The target is a DUF1496 domain-containing protein from Cyanophyceae.

Target sequence: MAHTRSLPELFLLIPLSLMLTSDAVRAKGFNHAQTFESSATTRLAQASSRDRGFVLPSKNIYCLVEAPEPEITYLRCEIVSGLNPMPPRPTQDPCELDWGGGLVLPQRGKAQPLCAGDTIRASYPTLNYGNTWKREGFTCQASTSGLTCTNTSGNKMFLSRKRWSVY

Starting nanobody, numbered sequentially along the chain: QVQLVESGGGLVQAGGSLRLSCAASGFLSDRSIMWWYRQAPGKEREWVAAIIRPVRLSWYADSVKGRFTISRDNAKNTVYLQMNSLKPEDTAVYYCNVRNRDDSGSGDNYWGQGTQVTVSA

In silico complex, binder last:
Amino acid sequence: MAHTRSLPELFLLIPLSLMLTSDAVRAKGFNHAQTFESSATTRLAQASSRDRGFVLPSKNIYCLVEAPEPEITYLRCEIVSGLNPMPPRPTQDPCELDWGGGLVLPQRGKAQPLCAGDTIRASYPTLNYGNTWKREGFTCQASTSGLTCTNTSGNKMFLSRKRWSVY
Amino acid sequence: QVQLVESGGGLVQAGGSLRLSCAASGFLSDRSIMWWYRQAPGKEREWVAAIIRPVRLSWYADSVKGRFTISRDNAKNTVYLQMNSLKPEDTAVYYCNVRNRDDSGSGDNYWGQGTQVTVSA
Repeated sequence: MAHTRSLPELFLLIPLSLMLTSDAVRAKGFNHAQTFESSATTRLAQASSRDRGFVLPSKNIYCLVEAPEPEITYLRCEIVSGLNPMPPRPTQDPCELDWGGGLVLPQRGKAQPLCAGDTIRASYPTLNYGNTWKREGFTCQASTSGLTCTNTSGNKMFLSRKRWSVY
Repeated sequence: QVQLVESGGGLVQAGGSLRLSCAASGFLSDRSIMWWYRQAPGKEREWVAAIIRPVRLSWYADSVKGRFTISRDNAKNTVYLQMNSLKPEDTAVYYCNVRNRDDSGSGDNYWGQGTQVTVSA
């Protein structure tokens, strides 16, 4: 089984200033509660996710490093205002989910438009303009003109309300 | 329950090409991860390529990068492995694998029975 590497005990211990936050539904809500996660593994992953993501100050761009398996890690960025211009939907292997809500950047290789049926928007730390964020081989720089992220192979993506680019 | 059936294996000379198919029956979620693995005689099973639906990205093991391409046809519920520039060291049984995740992140792990690929010198 090639996926035994995804064992939570390692994820529990290392990646972050672990949010031993566990939790739940009463912690926040309902008066009973709080939390946020849907399963034990998902909760730990979600706790880790806050430190693996950020939002720009205008709350138009959200990014998160997703790593569903040790071999599969990518930076997913969503833009609330939508990609401008909207990229054409692919004719081969067309996206049957929502198209053009953001970009994804693998650790190596070129970024592509996002095809997704869900969202990563949540409460993340703010990446203020002028600052740099680094995690898992990704480097992102925020400015008032947009967000630039680079991966380990030197590929880049740029994302803003007015335009986007992948290189 | 998901069932996977691989096909397209066979004997080919070094430098040749084969295209493997993995037909899935049953429900595959929008979050499924589809993989190709291989196992050569006397060796551990190793991953070769992966594709994840929600972001349309593919990943490859270093030993096959640039030579193999994974793709999927969602309408046919099928994943493919195009193998080019084959080498004798690619000789193995190739397995399709699906981790069929649901909205909670929980999911089952399914394997096919494998298809033999033999690359002669």

Every structure and verdict here comes from computation, not from measurements of structure or affinity.

The first mutant combines the binder replacements D30G, R56E and R101E. In the starting design, which serves as the template, D30 rests against target L97. R56 touches target P90 and C115 and holds D93 by a salt bridge and a hydrogen bond to its backbone. R101 pairs with target E69 and hydrogen-bonds to the P68 backbone. The combination is predicted to be severely damaging. The binder shifts, G30 loses contact and E101 only grazes P68, although E56 touches C115 and makes backbone hydrogen bonds with it and target Q112. Putting acids opposite acids is a likely cost, but no single replacement can be blamed.

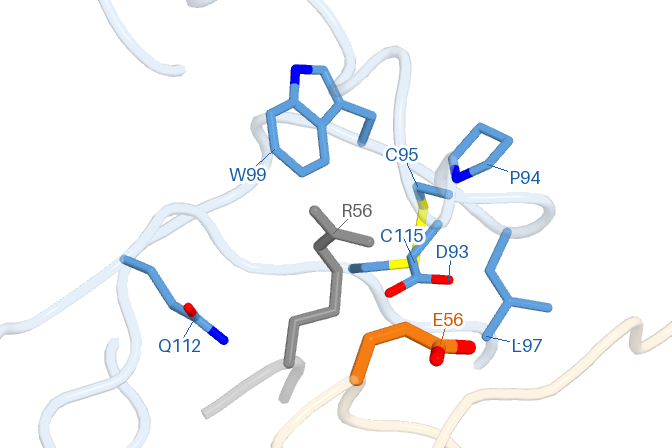
R56E, with the old side chain in gray, the new in orange, and target residues including D93, Q112 and C115 in blue. In every panel, a dashed line is a polar contact in that particular model; a bond that most other predictions lack is treated as absent in the text.

L57Q changes a CDR2 leucine that lies against target Y74, V104, P106 and Q112. It is computed to be unfavorable. In a shifted pose, the glutamine keeps only V104 and P106. A polar amide probably suits this largely nonpolar patch less well than leucine does.

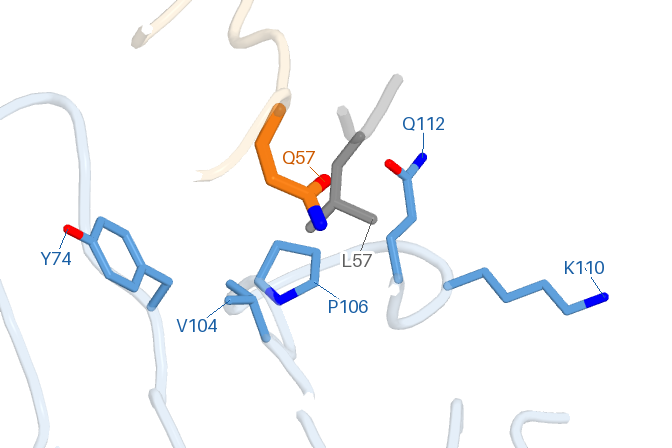
L57Q beside target Y74, V104, P106 and Q112.

In CDR1, R31K replaces the arginine that forms a salt bridge with target D118. The replacement is predicted to be tolerated, with no gain, so the template keeps arginine. Lysine makes the same bridge, suggesting that the positive charge matters more than the group carrying it.

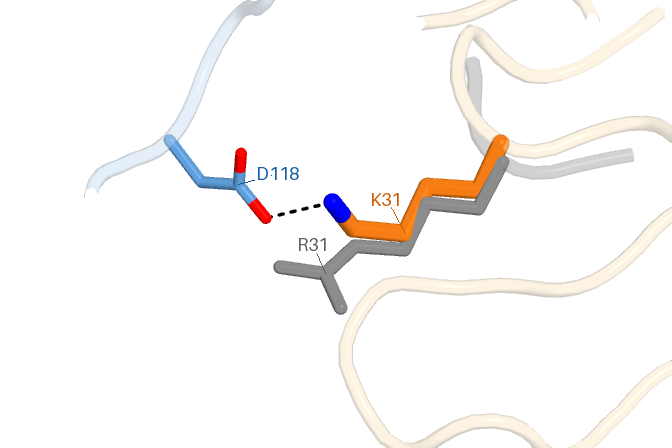
R31K with target D118.

The next mutant pairs R31K, opposite target D118, with N109D, at a CDR3 position with no stable target contact. This is computed to be neutral and is not kept. K31 still bridges to D118 and D109 finds no partner. The pose moves and binder R56 gains a hydrogen bond to the backbone of target Q92, without net benefit.

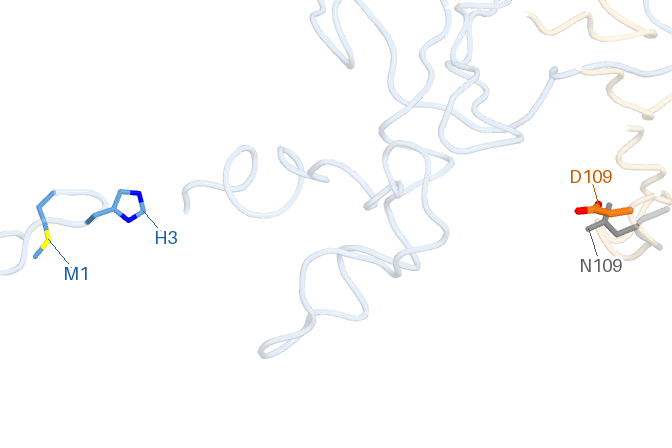
N109D with target M1 and H3.

I33L moves the branch point of a CDR1 side chain that sits against target P68. The change is predicted to be damaging. Leucine meets target E69 and I72 instead, and the binder repositions. Because the two side chains are isomers, shape is the likely cause.

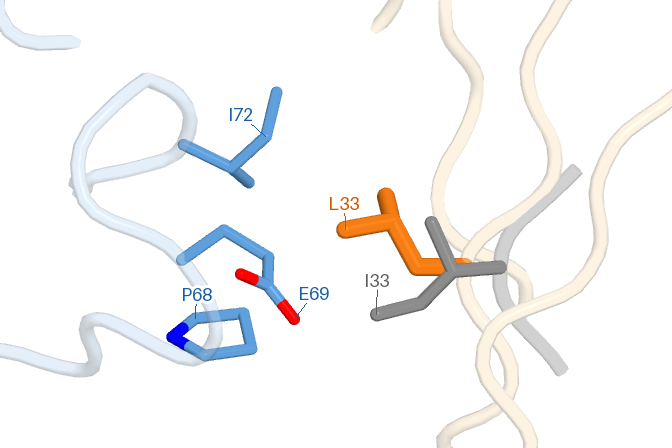
I33L near target P68, E69 and I72.

R31K now comes with N97T and R99Y in CDR3. In the template, R31 pairs with target D118, N97 has no lasting target contact, and R99 lies against target E69 in a salt bridge. This mutant is computed to be highly unfavorable, and the binder cannot be placed reliably. Since R31K alone is tolerated, suspicion falls on the CDR3 replacements. Losing the charge opposite E69 is one possibility, and disturbing position 97 is another.

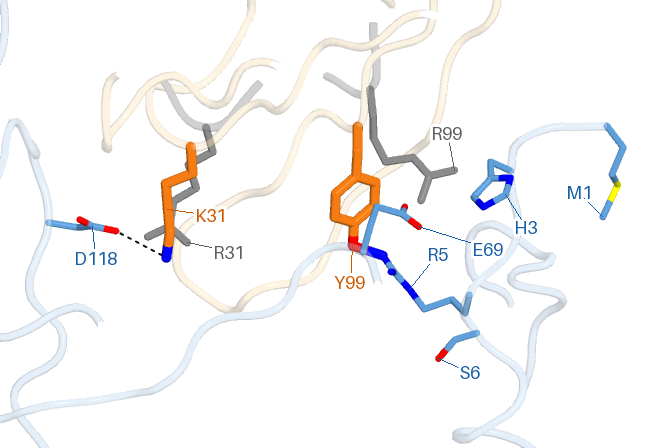
R99Y and R31K with target residues including E69 and D118.

I33V shortens the binder isoleucine next to target P68 by one carbon. It is predicted to be damaging. Valine still reaches P68, while binder D30 comes close to the like-charged target D118 and binder R56 gains a hydrogen bond to the target Q92 backbone. Looser packing or the repulsion may outweigh that bond.

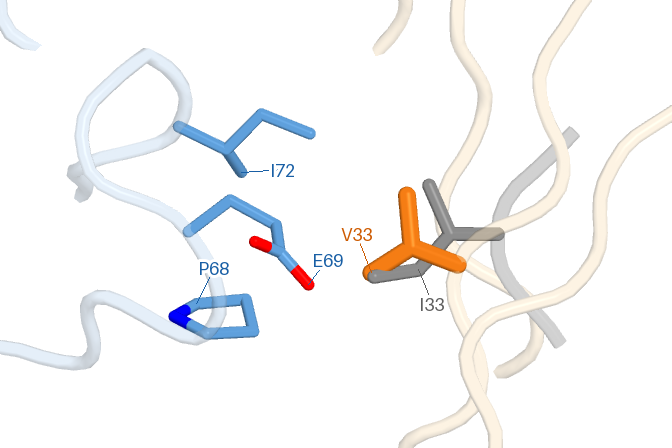
I33V with target P68, E69 and I72.

N97G removes a binder side chain that has no consistent partner on the target. The effect is computed to be strongly unfavorable, and no dependable pose emerges. Interface contacts do not explain this. Perhaps asparagine supports the base of CDR3, which a flexible glycine would loosen.

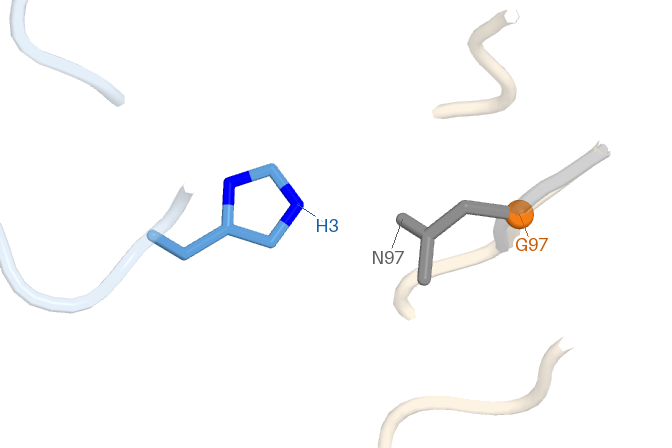
N97G laid onto the template's pose, with target H3.

R31G and I33V together alter the binder residues that meet target D118 and P68, respectively. The pair is predicted to be very damaging. G31 makes no salt bridge, V33 moves to target E69 as the pose changes, and binder D30 leaves target L97. The setback exceeds that of I33V alone, which suggests that the charge at position 31 helps anchor CDR1, though glycine's flexibility may also contribute.

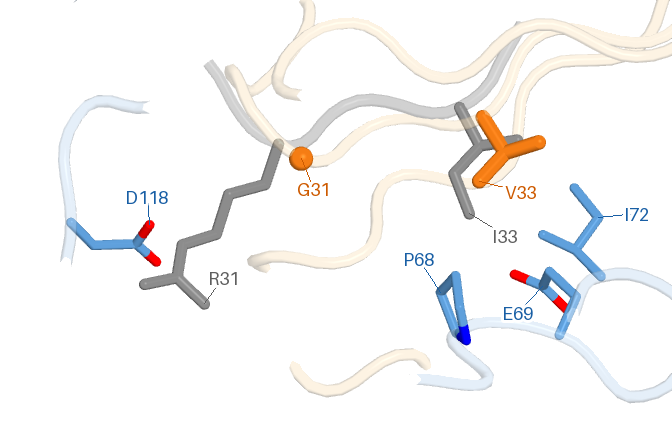
I33V and R31G with target P68, E69, I72 and D118.

Next come P54S and R101Y. Binder P54 only brushes target L97, L114, C115 and A116, while R101 engages target E69 and the P68 backbone. This mutant is predicted to be advantageous and becomes the template. S54 remains in light contact, Y101 hydrogen-bonds to E69, and binder R56 gains a backbone hydrogen bond to target Q112. A salt bridge from position 101 thus appears dispensable. Removing proline may also let CDR2 settle differently, but the two effects cannot be separated.

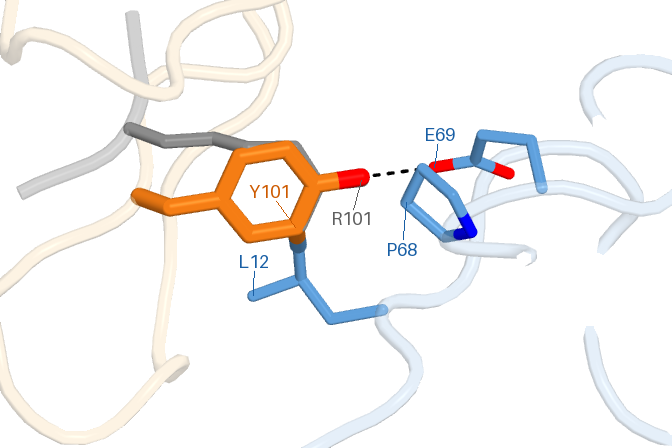
R101Y with target L12, P68 and E69.

V55I enlarges a CDR2 residue nestled against target Y74 and V104. It is computed to be favorable and joins the template. Isoleucine keeps both partners, and in the adjusted pose binder R56 reaches target W99 while binder L57 leaves target Q112. The extra carbon plausibly fills the hydrophobic patch more fully.

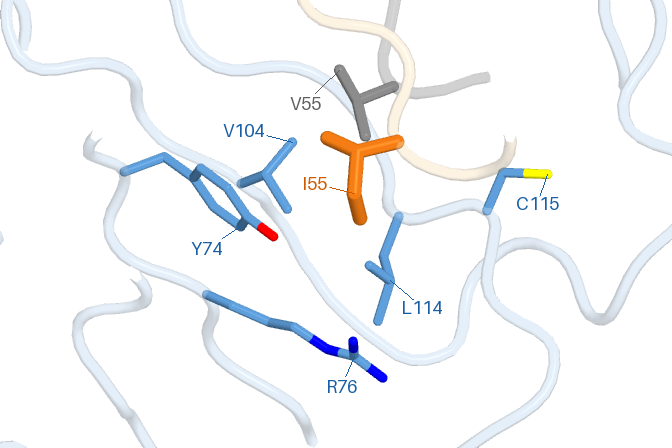
V55I among target Y74, R76, V104, L114 and C115.

L28I changes a CDR1 residue that makes no persistent contact with the target. The replacement is predicted to be damaging. Isoleucine makes none either, yet the pose shifts. The contacts offer no explanation, although an effect on loop shape is possible.

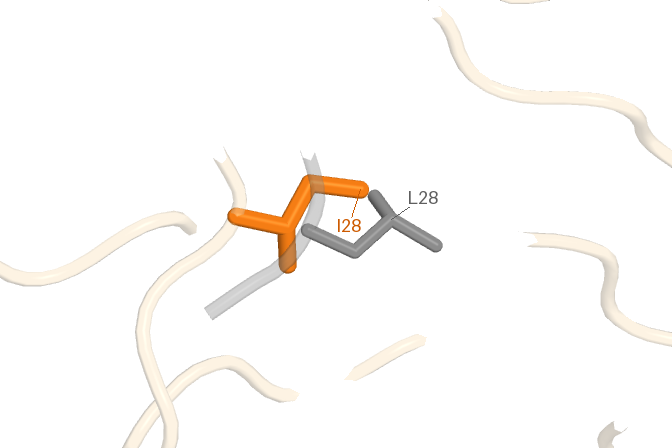
L28I, with no target residue near enough to draw.

W35F is tried with G107F. Binder W35 spans target E69, E71 and I72, whereas G107 in CDR3 has no regular partner. Together they are computed to be markedly unfavorable. F35 loses E71 and F107 gains nothing stable. As the binder moves, its I33 loses a contact that the template makes with target I72, and its R56 leaves target W99. The smaller ring may cover too little surface, though new bulk at position 107 could also be responsible.

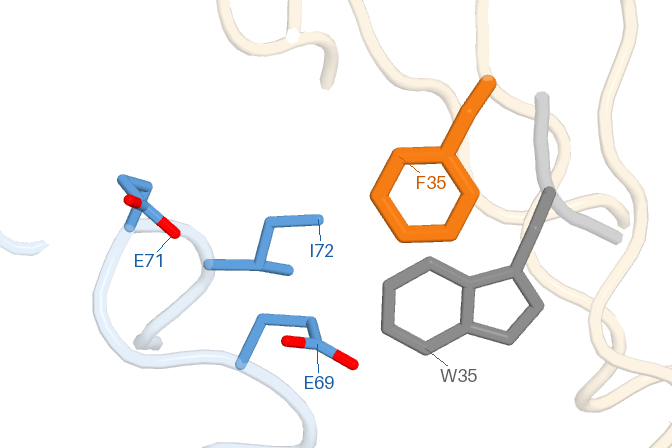
W35F with target E69, E71 and I72.

L57I reshapes the binder leucine that now touches target Y74, V104 and P106. This is computed to be unfavorable. Isoleucine trades Y74 for target Q112, and in the altered pose binder R56 loses its backbone hydrogen bond to Q112 and its contact with target C115. Both glutamine and isoleucine give up Y74, so leucine's shape seems to matter as well as its hydrophobicity.

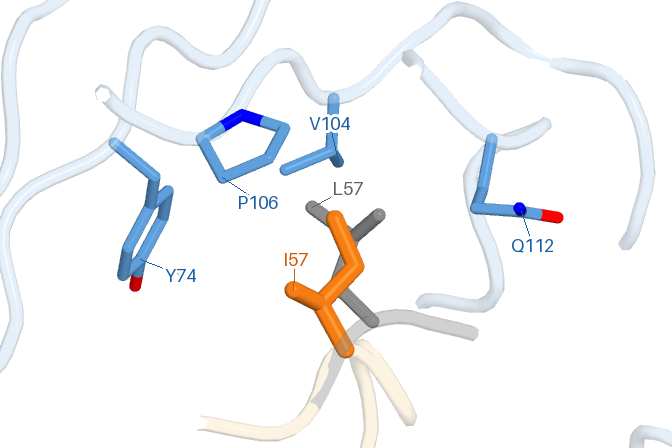
L57I with target Y74, V104, P106 and Q112.

R99K, G107R and D108S all fall in CDR3. Of the old residues, only R99 reliably engages the target, through a salt bridge with E69. The set is predicted to be advantageous, and all three enter the template. With a shift in pose, K99 rests against E69, R107 takes over the salt bridge, and S108 has no firm contact. A more positive loop probably suits this acidic region, although no replacement is tested alone.

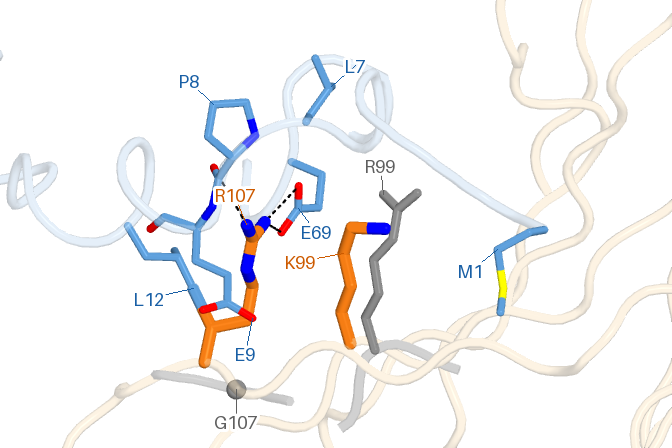
G107R and R99K with target residues including E9, L12 and E69.

D30N and I33M return to CDR1, where D30 touches target L97 and I33 touches target P68 and I72. The mutant is predicted to be damaging and is set aside. N30 keeps L97, and M33 keeps P68 but exchanges I72 for target E69. The binder shifts, and its R56 loses target W99. A poor fit for methionine would agree with the leucine and valine results, but D30N may share the blame.

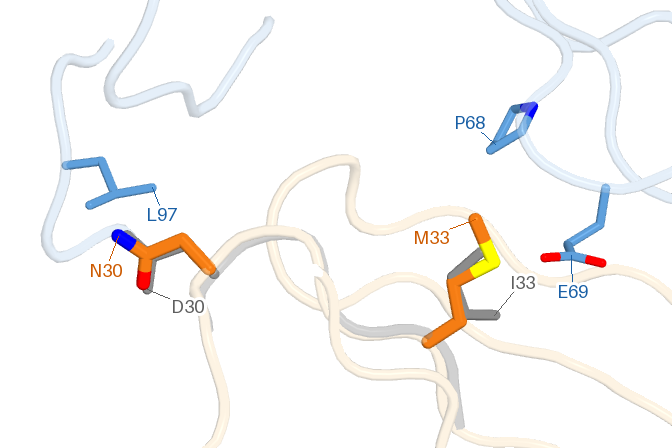
I33M and D30N with target P68, E69 and L97, the old binder laid onto the new pose.

The best design carries P54S, V55I, R99K, R101Y, G107R and D108S. It is computed to be far more favorable than the start, with a confidently predicted interface.

Final sequence: QVQLVESGGGLVQAGGSLRLSCAASGFLSDRSIMWWYRQAPGKEREWVAAIIRSIRLSWYADSVKGRFTISRDNAKNTVYLQMNSLKPEDTAVYYCNVKNYDDSGSRSNYWGQGTQVTVSA

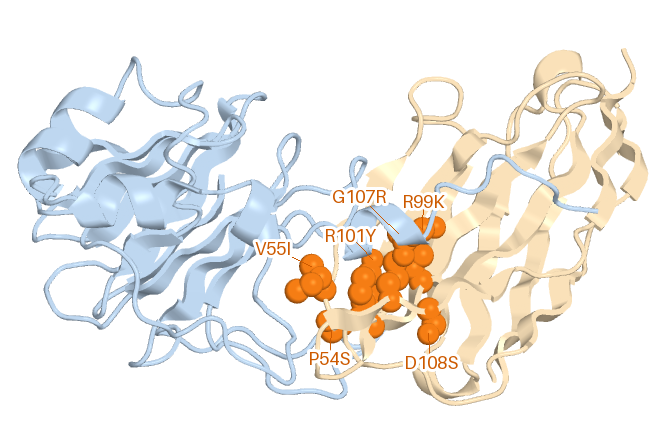
The final complex, with the target in pale blue, the binder in pale orange, and side chains that differ from the start as orange spheres.

Against this target, the predictions favor closely fitted hydrophobic side chains bordered by positive charges. Binder I52, I55, L57 and W59 cover the target patch of I72, Y74, V104 and P106, with isoleucine preferred at 55 and leucine at 57. Binder I33 and W35 fit the target loop from P68 to I72, helped by binder W47. Isoleucine is the best residue tried at 33, while the case for tryptophan at 35 rests on a double mutant.

The target's acids favor basic or hydrogen-bonding partners. Target D118 takes arginine or lysine at binder position 31, target D93 pairs with binder R56 and R72, and target E69 is met by binder K99, Y101 and R107. The predictions argue against placing acids opposite these residues, removing the charge at 31, or reshaping the side chains at 33 and 57. They also favor keeping binder L28 and N97, where replacements are costly even though neither residue holds on to the target.